Editing a minibinder against a cytidine deaminase

The target is cytidine deaminase from Aurantimonas sp. Leaf443.

Target sequence: MIDDKDRTHLERCVELASDALASGHEPFGSVLVSKDGDVLFEAFNEVGGGDATRHPEFAIARWAAQTLQPDDRAAATVYTSGEHCPMCSAAHAWAGLGRIVYASSSSQLTQWLAELGVAPSPVRPLPINEVAPGVPVDGPVADLAERVRDLHRRKRA

Starting binder sequence: DEELIRLGRKFANDPKPKLASLKLALRIYETAVSDYKKGFNPPYSAKAIKEFKKDVKKFKRRVKAQ

Every structure and effect described here is a model's prediction, and none has been checked by experiment.

Step 1. The starting binder is the reference, the best design so far, against which each variant is compared. What does R27E do, given that R27, in the binder's second helix, forms a salt bridge with target D72?

Result: The variant is far less likely to bind, by the model, and has no dependable placement on the target. Reversing the charge probably turns attraction to D72 into repulsion.

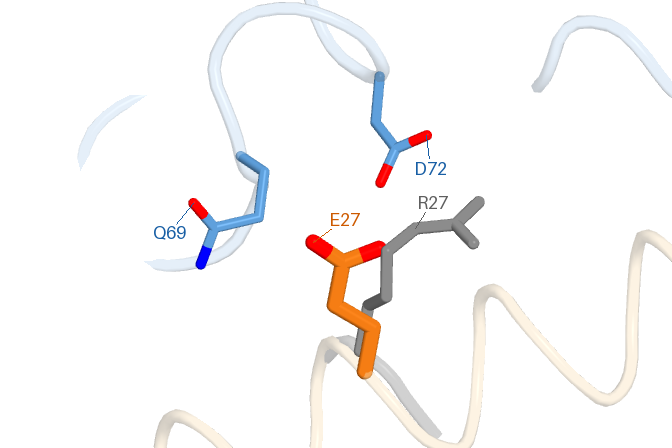
R27E is overlaid on the reference pose near target Q69 and D72, with the old side chain gray, the new one orange and target residues blue. Throughout, dashed lines are the polar contacts of just the one model drawn; the text goes by what most predictions agree on, which may be fewer bonds.

Step 2. How does E3Y/F11G/A20E fare? In the binder's first helix, E3 rests on target F41 and F11 on target D38 and L40, while A20, in the second helix, grazes target D36.

Result: It scores far below the reference, and the model cannot settle on a pose. Glycine removes the ring covering L40 and tends to loosen helices, while E20 would bring negative charge near D36. Either could matter, but the edits cannot be separated.

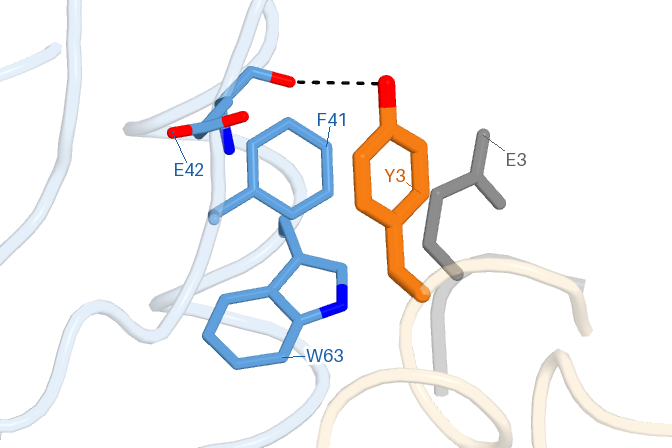
E3Y is shown with target F41, E42 and W63.

Step 3. What follows from Y44W, at a binder loop position that only brushes target Q66 and T67?

Result: The edit is predicted to be neutral and is not kept. The larger ring lies against target W63, which binder E3 now also touches. However, binder K10 trades its hydrogen bond to target V39 for simple contact, F11 leaves target L40, and D14 sits near the like-charged target D38. Gains and losses may cancel.

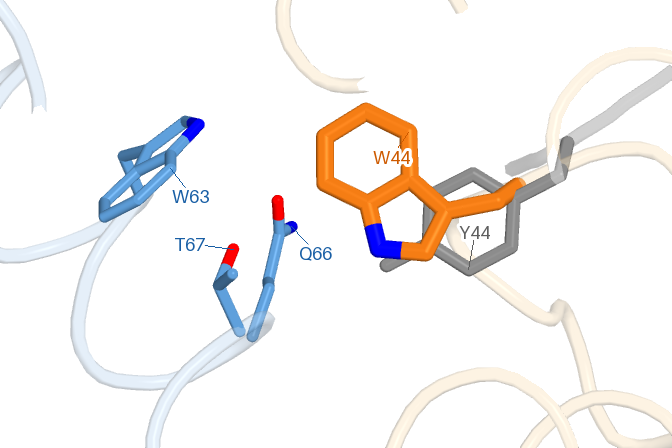
Y44W is shown with target W63, Q66 and T67.

Step 4. What happens with L24D, where the leucine in the binder's second helix lies against target L40 and D72?

Result: The edit is predicted to destabilize the complex severely, and no reliable pose emerges. Aspartate probably lacks the reach and nonpolar surface to cover L40, and it would put a negative charge beside D72.

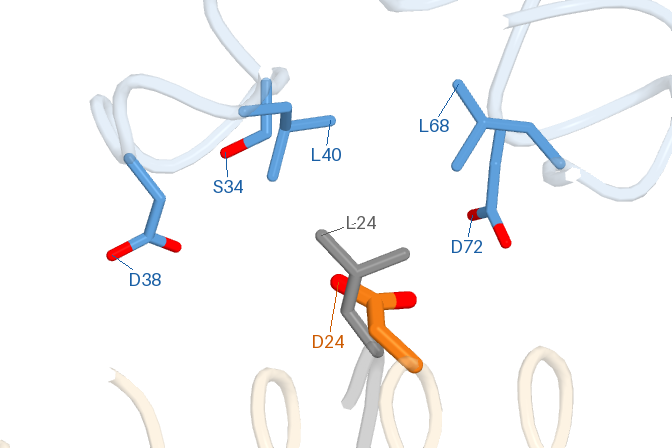
L24D is overlaid on the reference pose near target D38, L40 and D72.

Step 5. How does E3V/L7Y/R27N compare? Binder E3 touches target F41, L7 in the same helix nestles against target L40 and W63, and R27 pairs with target D72.

Result: The variant underperforms badly in silico, with its position on the target unresolved. Neutral asparagine cannot form the salt bridge, which could be explanation enough in light of step 1. Tyrosine might also crowd L40 and W63, but its own effect is unknown.

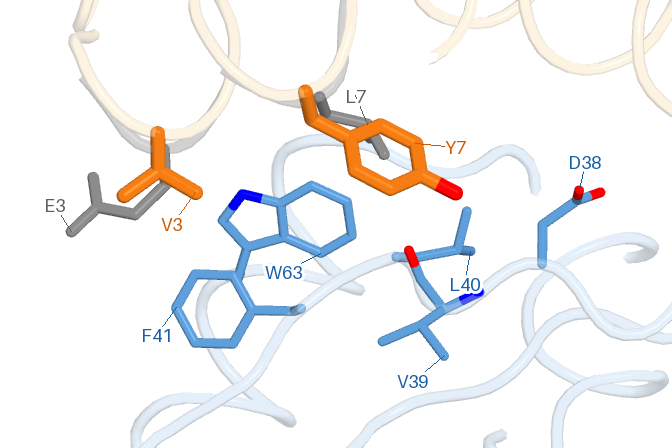
L7Y and E3V are overlaid on the reference pose near target L40, F41 and W63.

Step 6. What does L24I do to the leucine site that meets target L40 and D72?

Result: The edit is predicted to be strongly deleterious. I24 still touches D72 but loses L40, and a new contact between binder A20 and target D36 does not compensate. Isoleucine is about as hydrophobic as leucine but branches closer to the backbone, so this site seems to depend on shape as well as nonpolar character.

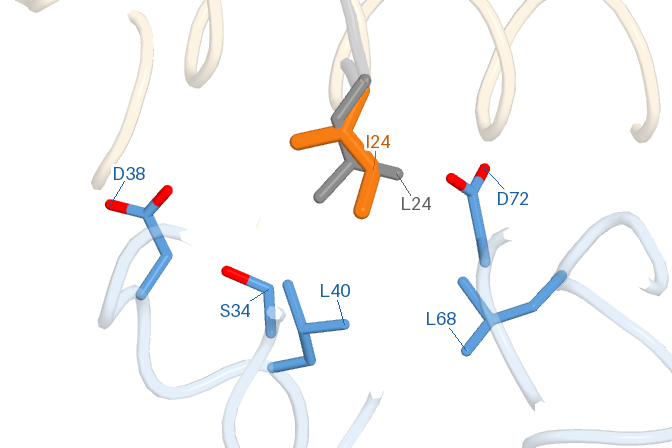
L24I is shown with target L40, L68 and D72.

Step 7. What comes of T31K, further along the binder's second helix, where threonine makes only glancing contact with target Q69?

Result: This variant is more likely to bind, by the model, and becomes the reference. K31 hydrogen-bonds to the backbone of target Q66 and lies along target T67 and L68. These residues mark the end of a target helix, where exposed carbonyl oxygens often welcome a positive group. Lysine's length probably lets it reach that spot while its carbon chain adds packing.

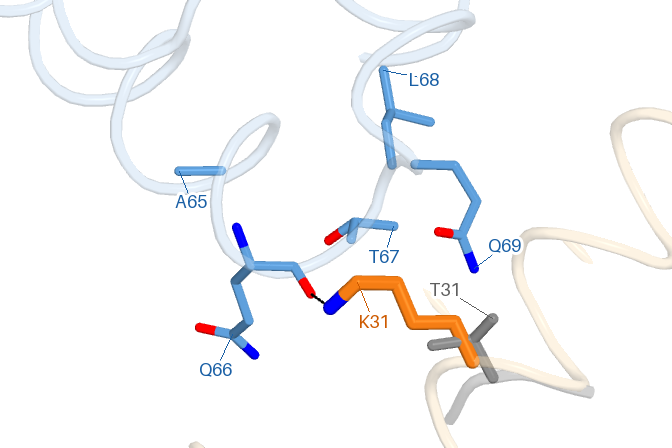
T31K is shown with target Q66, T67, L68 and Q69.

Step 8. How does the new reference respond to R27Y, which replaces the arginine paired with target D72?

Result: The variant scores far below it and yields no trustworthy pose. Tyrosine is large and can donate a hydrogen bond, but it has no positive charge. As with glutamate and asparagine, loss of the salt bridge is the likely cause.

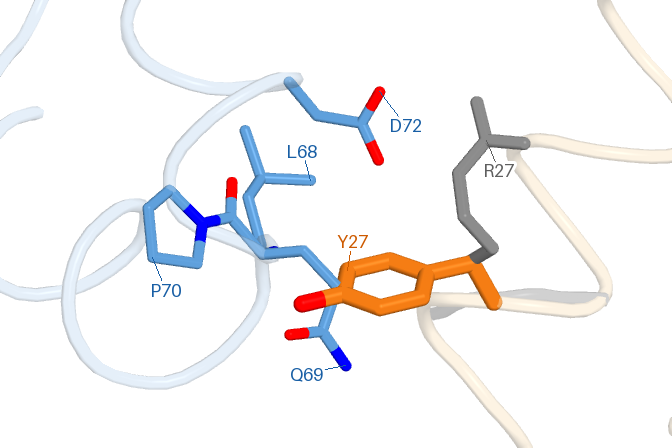
R27Y is overlaid on the reference pose near target L68, Q69 and D72.

Step 9. What is the effect of A20G/N41G/D55F? Binder A20 grazes target D36, while N41 in a loop and D55 in the third helix have no consistent target partner.

Result: The trio outperforms the reference in silico and takes its place, so later steps build on T31K/A20G/N41G/D55F. G20 still only grazes D36, and G41 and F55 make no lasting contact. In the binder's loop, P42 takes over from P43 against target Q66. Glycine at 41 may let the loop settle differently, but the contacts do not really explain the gain, and no single edit can be credited.

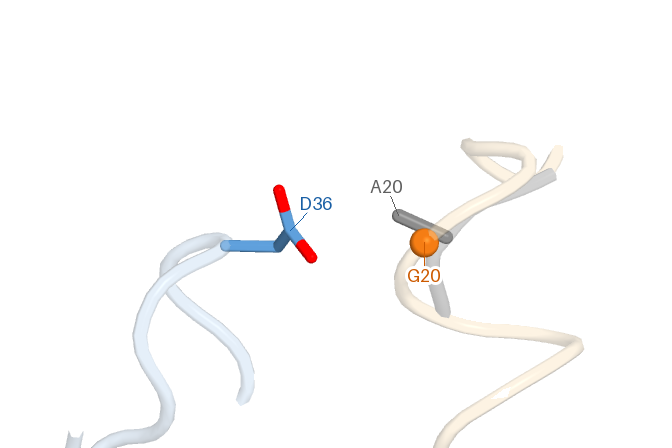
A20G is shown with target D36.

Step 10. What does E3R/K16D/E30K do? It reverses charges in the binder's first helix, the following loop and the second helix, at positions with no regular target contact in this reference.

Result: The combination is predicted to be neutral and is set aside. R3 lies on target F41 and hydrogen-bonds to the backbone of target E42, while D16 and K30 remain unengaged and binder I28 loses touch with target T67. The new contacts may be too peripheral to count, or the other changes may offset them.

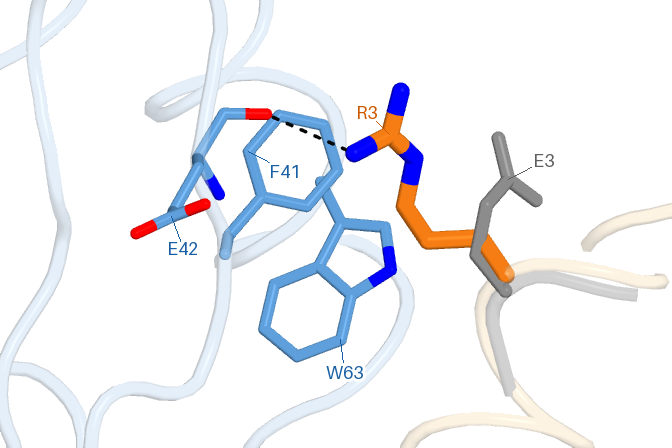
E3R is shown with target F41, E42 and W63.

Step 11. How does R9K/K18S/K31N fare? R9, in the binder's first helix, has no steady partner. Loop residue K18 leans on target D36 and hydrogen-bonds to its backbone, and K31 bonds to the backbone of target Q66 while touching T67 and L68.

Result: Binding is much less likely, by the model, which finds no convincing arrangement. Serine and asparagine are shorter than lysine and uncharged, so both backbone bonds are probably out of reach. How much each edit contributes is unclear.

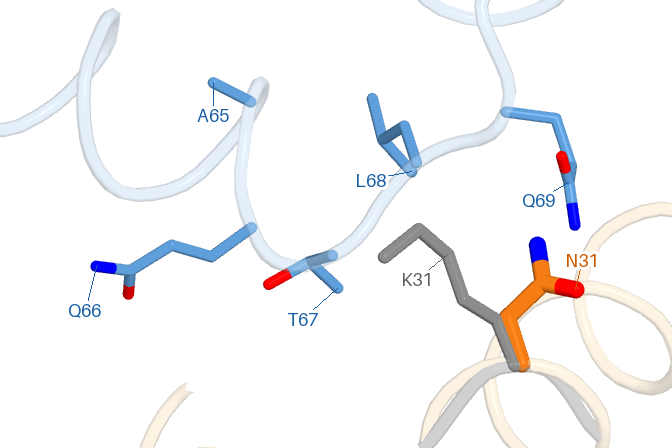
K31N is overlaid on the reference pose near target Q66, T67 and L68.

Step 12. What happens with S21P, early in the binder's second helix, where serine hydrogen-bonds to target D38?

Result: The edit is predicted to destabilize the complex. P21 sits against target D36, and the bond to D38 is gone. Binder K18 also loses its bond to the D36 backbone, and I28 its contact with target T67. Proline has no hydrogen-bond donor, and its rigid ring may shift the neighboring binder loop.

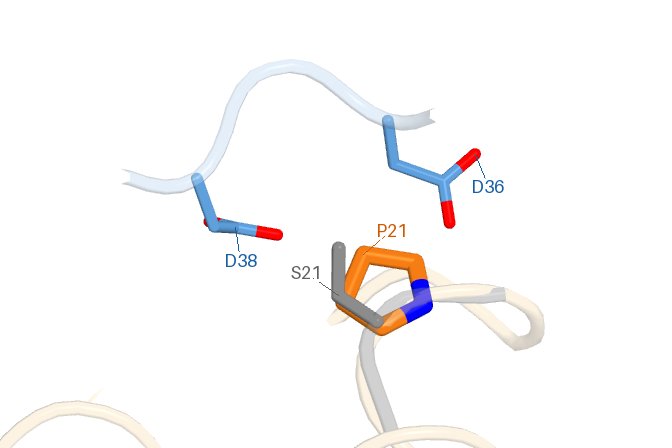
S21P is shown with target D36 and D38.

Step 13. What follows from E3R/I49V/F59L? None of these binder residues holds a steady target contact, and the latter two lie in the third helix.

Result: The variant scores about level with the reference, which stays. R3 again meets target F41 and the E42 backbone, while V49 and L59 stay clear. Binder L4 gains contact with target W63, and K31 loses target L68. Together with step 10, this suggests that the contacts R3 makes add little.

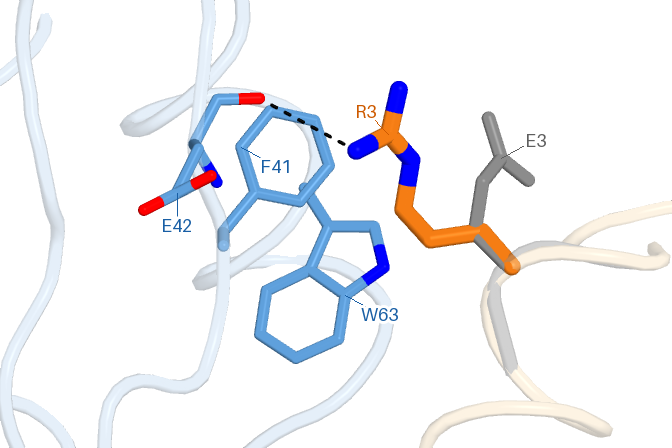
E3R is shown with target F41, E42 and W63.

Step 14. How does F11G/G20V/L24E compare? Binder F11 covers target D38 and L40, G20 skims target D36, and L24 meets target L40 and D72.

Result: It underperforms by a wide margin in silico, and its pose is uncertain. The variant gives up both the ring and the leucine that flank L40, and would place an acid near D72. That fits steps 2, 4 and 6, although no edit is isolated here.

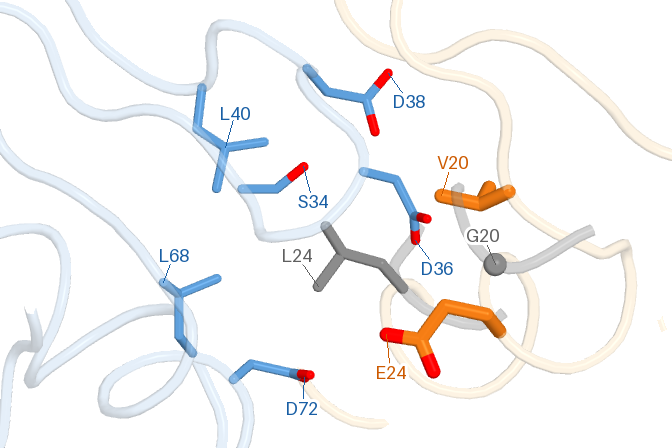
L24E and G20V are overlaid on the reference pose near target D36, L40 and D72.

Step 15. What does I49V do alone, at a position in the binder's third helix without a regular target partner?

Result: The model sees essentially no difference, and the edit is not adopted. V49 also stays off the target. Removing one carbon away from the interface probably disturbs little.

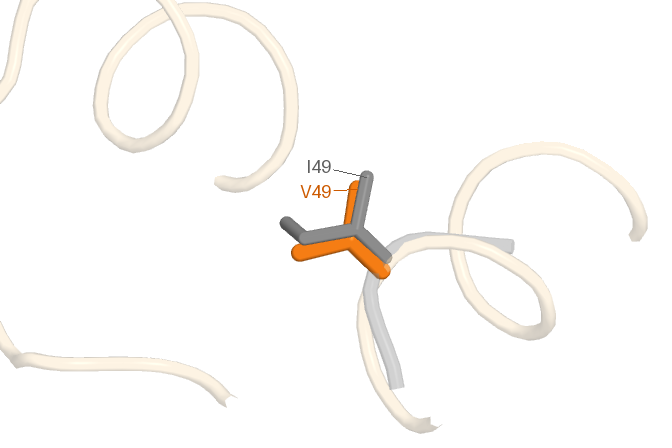
I49V is shown with no target residue close enough to draw.

Step 16. What is the effect of K10R/I28Y/K31Q? K10, in the binder's first helix, hydrogen-bonds to the backbone of target V39. In the second helix, I28 and K31 both rest on target T67 and L68, and K31 bonds to the Q66 backbone.

Result: The set is predicted to be highly deleterious, and the binder adopts a different pose. R10 now bonds to target T67 and the Q66 backbone. Y28 touches target L68, Q69 and D72, hydrogen-bonding to the Q69 backbone and to D72, while Q31 has no lasting partner. The bulkier ring or the missing lysines may undo the original fit, and the new hydrogen bonds apparently cannot make up for it.

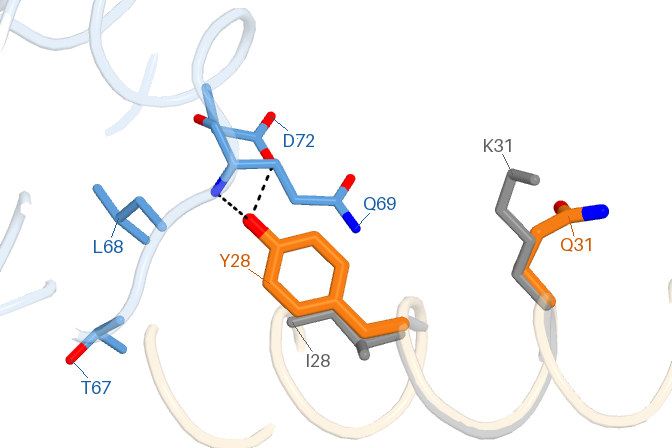
I28Y and K31Q are shown with target T67, L68, Q69 and D72, with the reference binder overlaid on the variant's pose.

Step 17. What comes of A46P, near the start of the binder's third helix, where alanine makes no consistent target contact?

Result: The edit is predicted to be neutral, so the reference is unchanged. P46 does not engage the target either. Proline is often tolerated in a helix's first turn, and unlike at position 21, it removes no bond to the target.

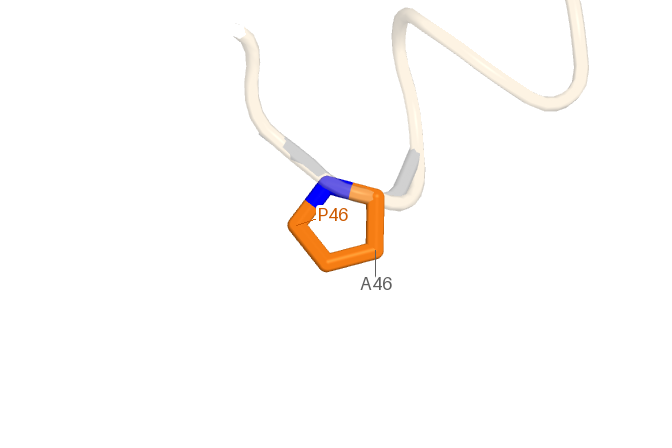
A46P is shown with no target residue close enough to draw.

Step 18. How does S21N/R27K/K31S fare? Along the binder's second helix, S21 bonds to target D38, R27 touches target Q69 and pairs with D72, and K31 reaches target Q66, T67 and L68.

Result: The variant scores far below the reference, with no well-defined pose. Lysine keeps the charge at 27 but lacks arginine's reach and flat, multipronged tip. Serine is probably too short at 31, and asparagine may sit differently against D38. With all three changed, lysine at 27 cannot be judged alone.

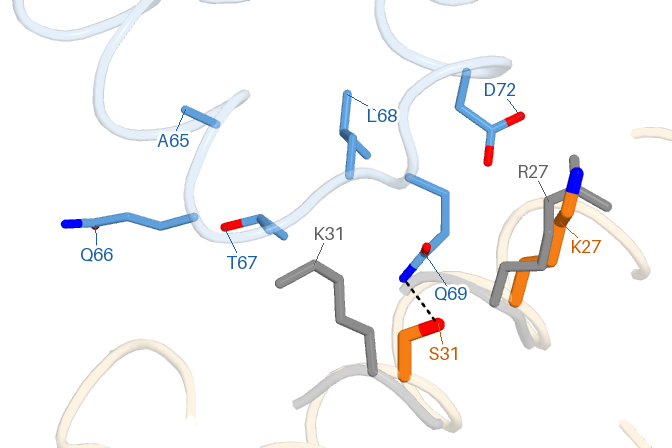
K31S and R27K are overlaid with the old side chains near target Q66, L68, Q69 and D72.

The best design overall is the one from step 9, carrying A20G/T31K/N41G/D55F. By the model, it is far more likely to bind than the starting binder, and its interface is predicted with confidence.

Final binder sequence: DEELIRLGRKFANDPKPKLGSLKLALRIYEKAVSDYKKGFGPPYSAKAIKEFKKFVKKFKRRVKAQ

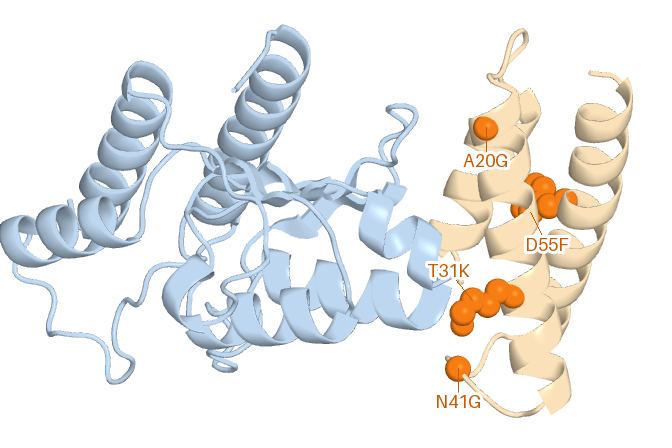
The final complex is shown with the target pale blue, the binder pale orange and the side chains that differ from the start as orange spheres.

The predictions favor a nonpolar core in which binder L7, F11 and L24 gather around target L40, with L7 also on target W63 and I28 on target T67 and L68. Leucine at 24 has the clearest support, since even isoleucine scores far below it. Positions 7, 11 and 28 change only alongside others, so the case for keeping their hydrophobic side chains is less direct.

Around that core, the model favors arginine at 27 for target D72, lysine at 31 for the Q66 backbone, and serine at 21 as a donor to target D38. Binder K10 and K18 add bonds to the backbones of target V39 and D36, though neither is tested alone. The edits at 20, 41 and 55 are supported only as a group, while those tried at 44, 46 and 49 make little difference.

The predictions argue against acidic side chains facing target D72, losing the positive charge at 27, proline at 21, and changing the shape of the side chain at 24. With less certainty, they also discourage glycine at 11 and shorter, uncharged residues at 31.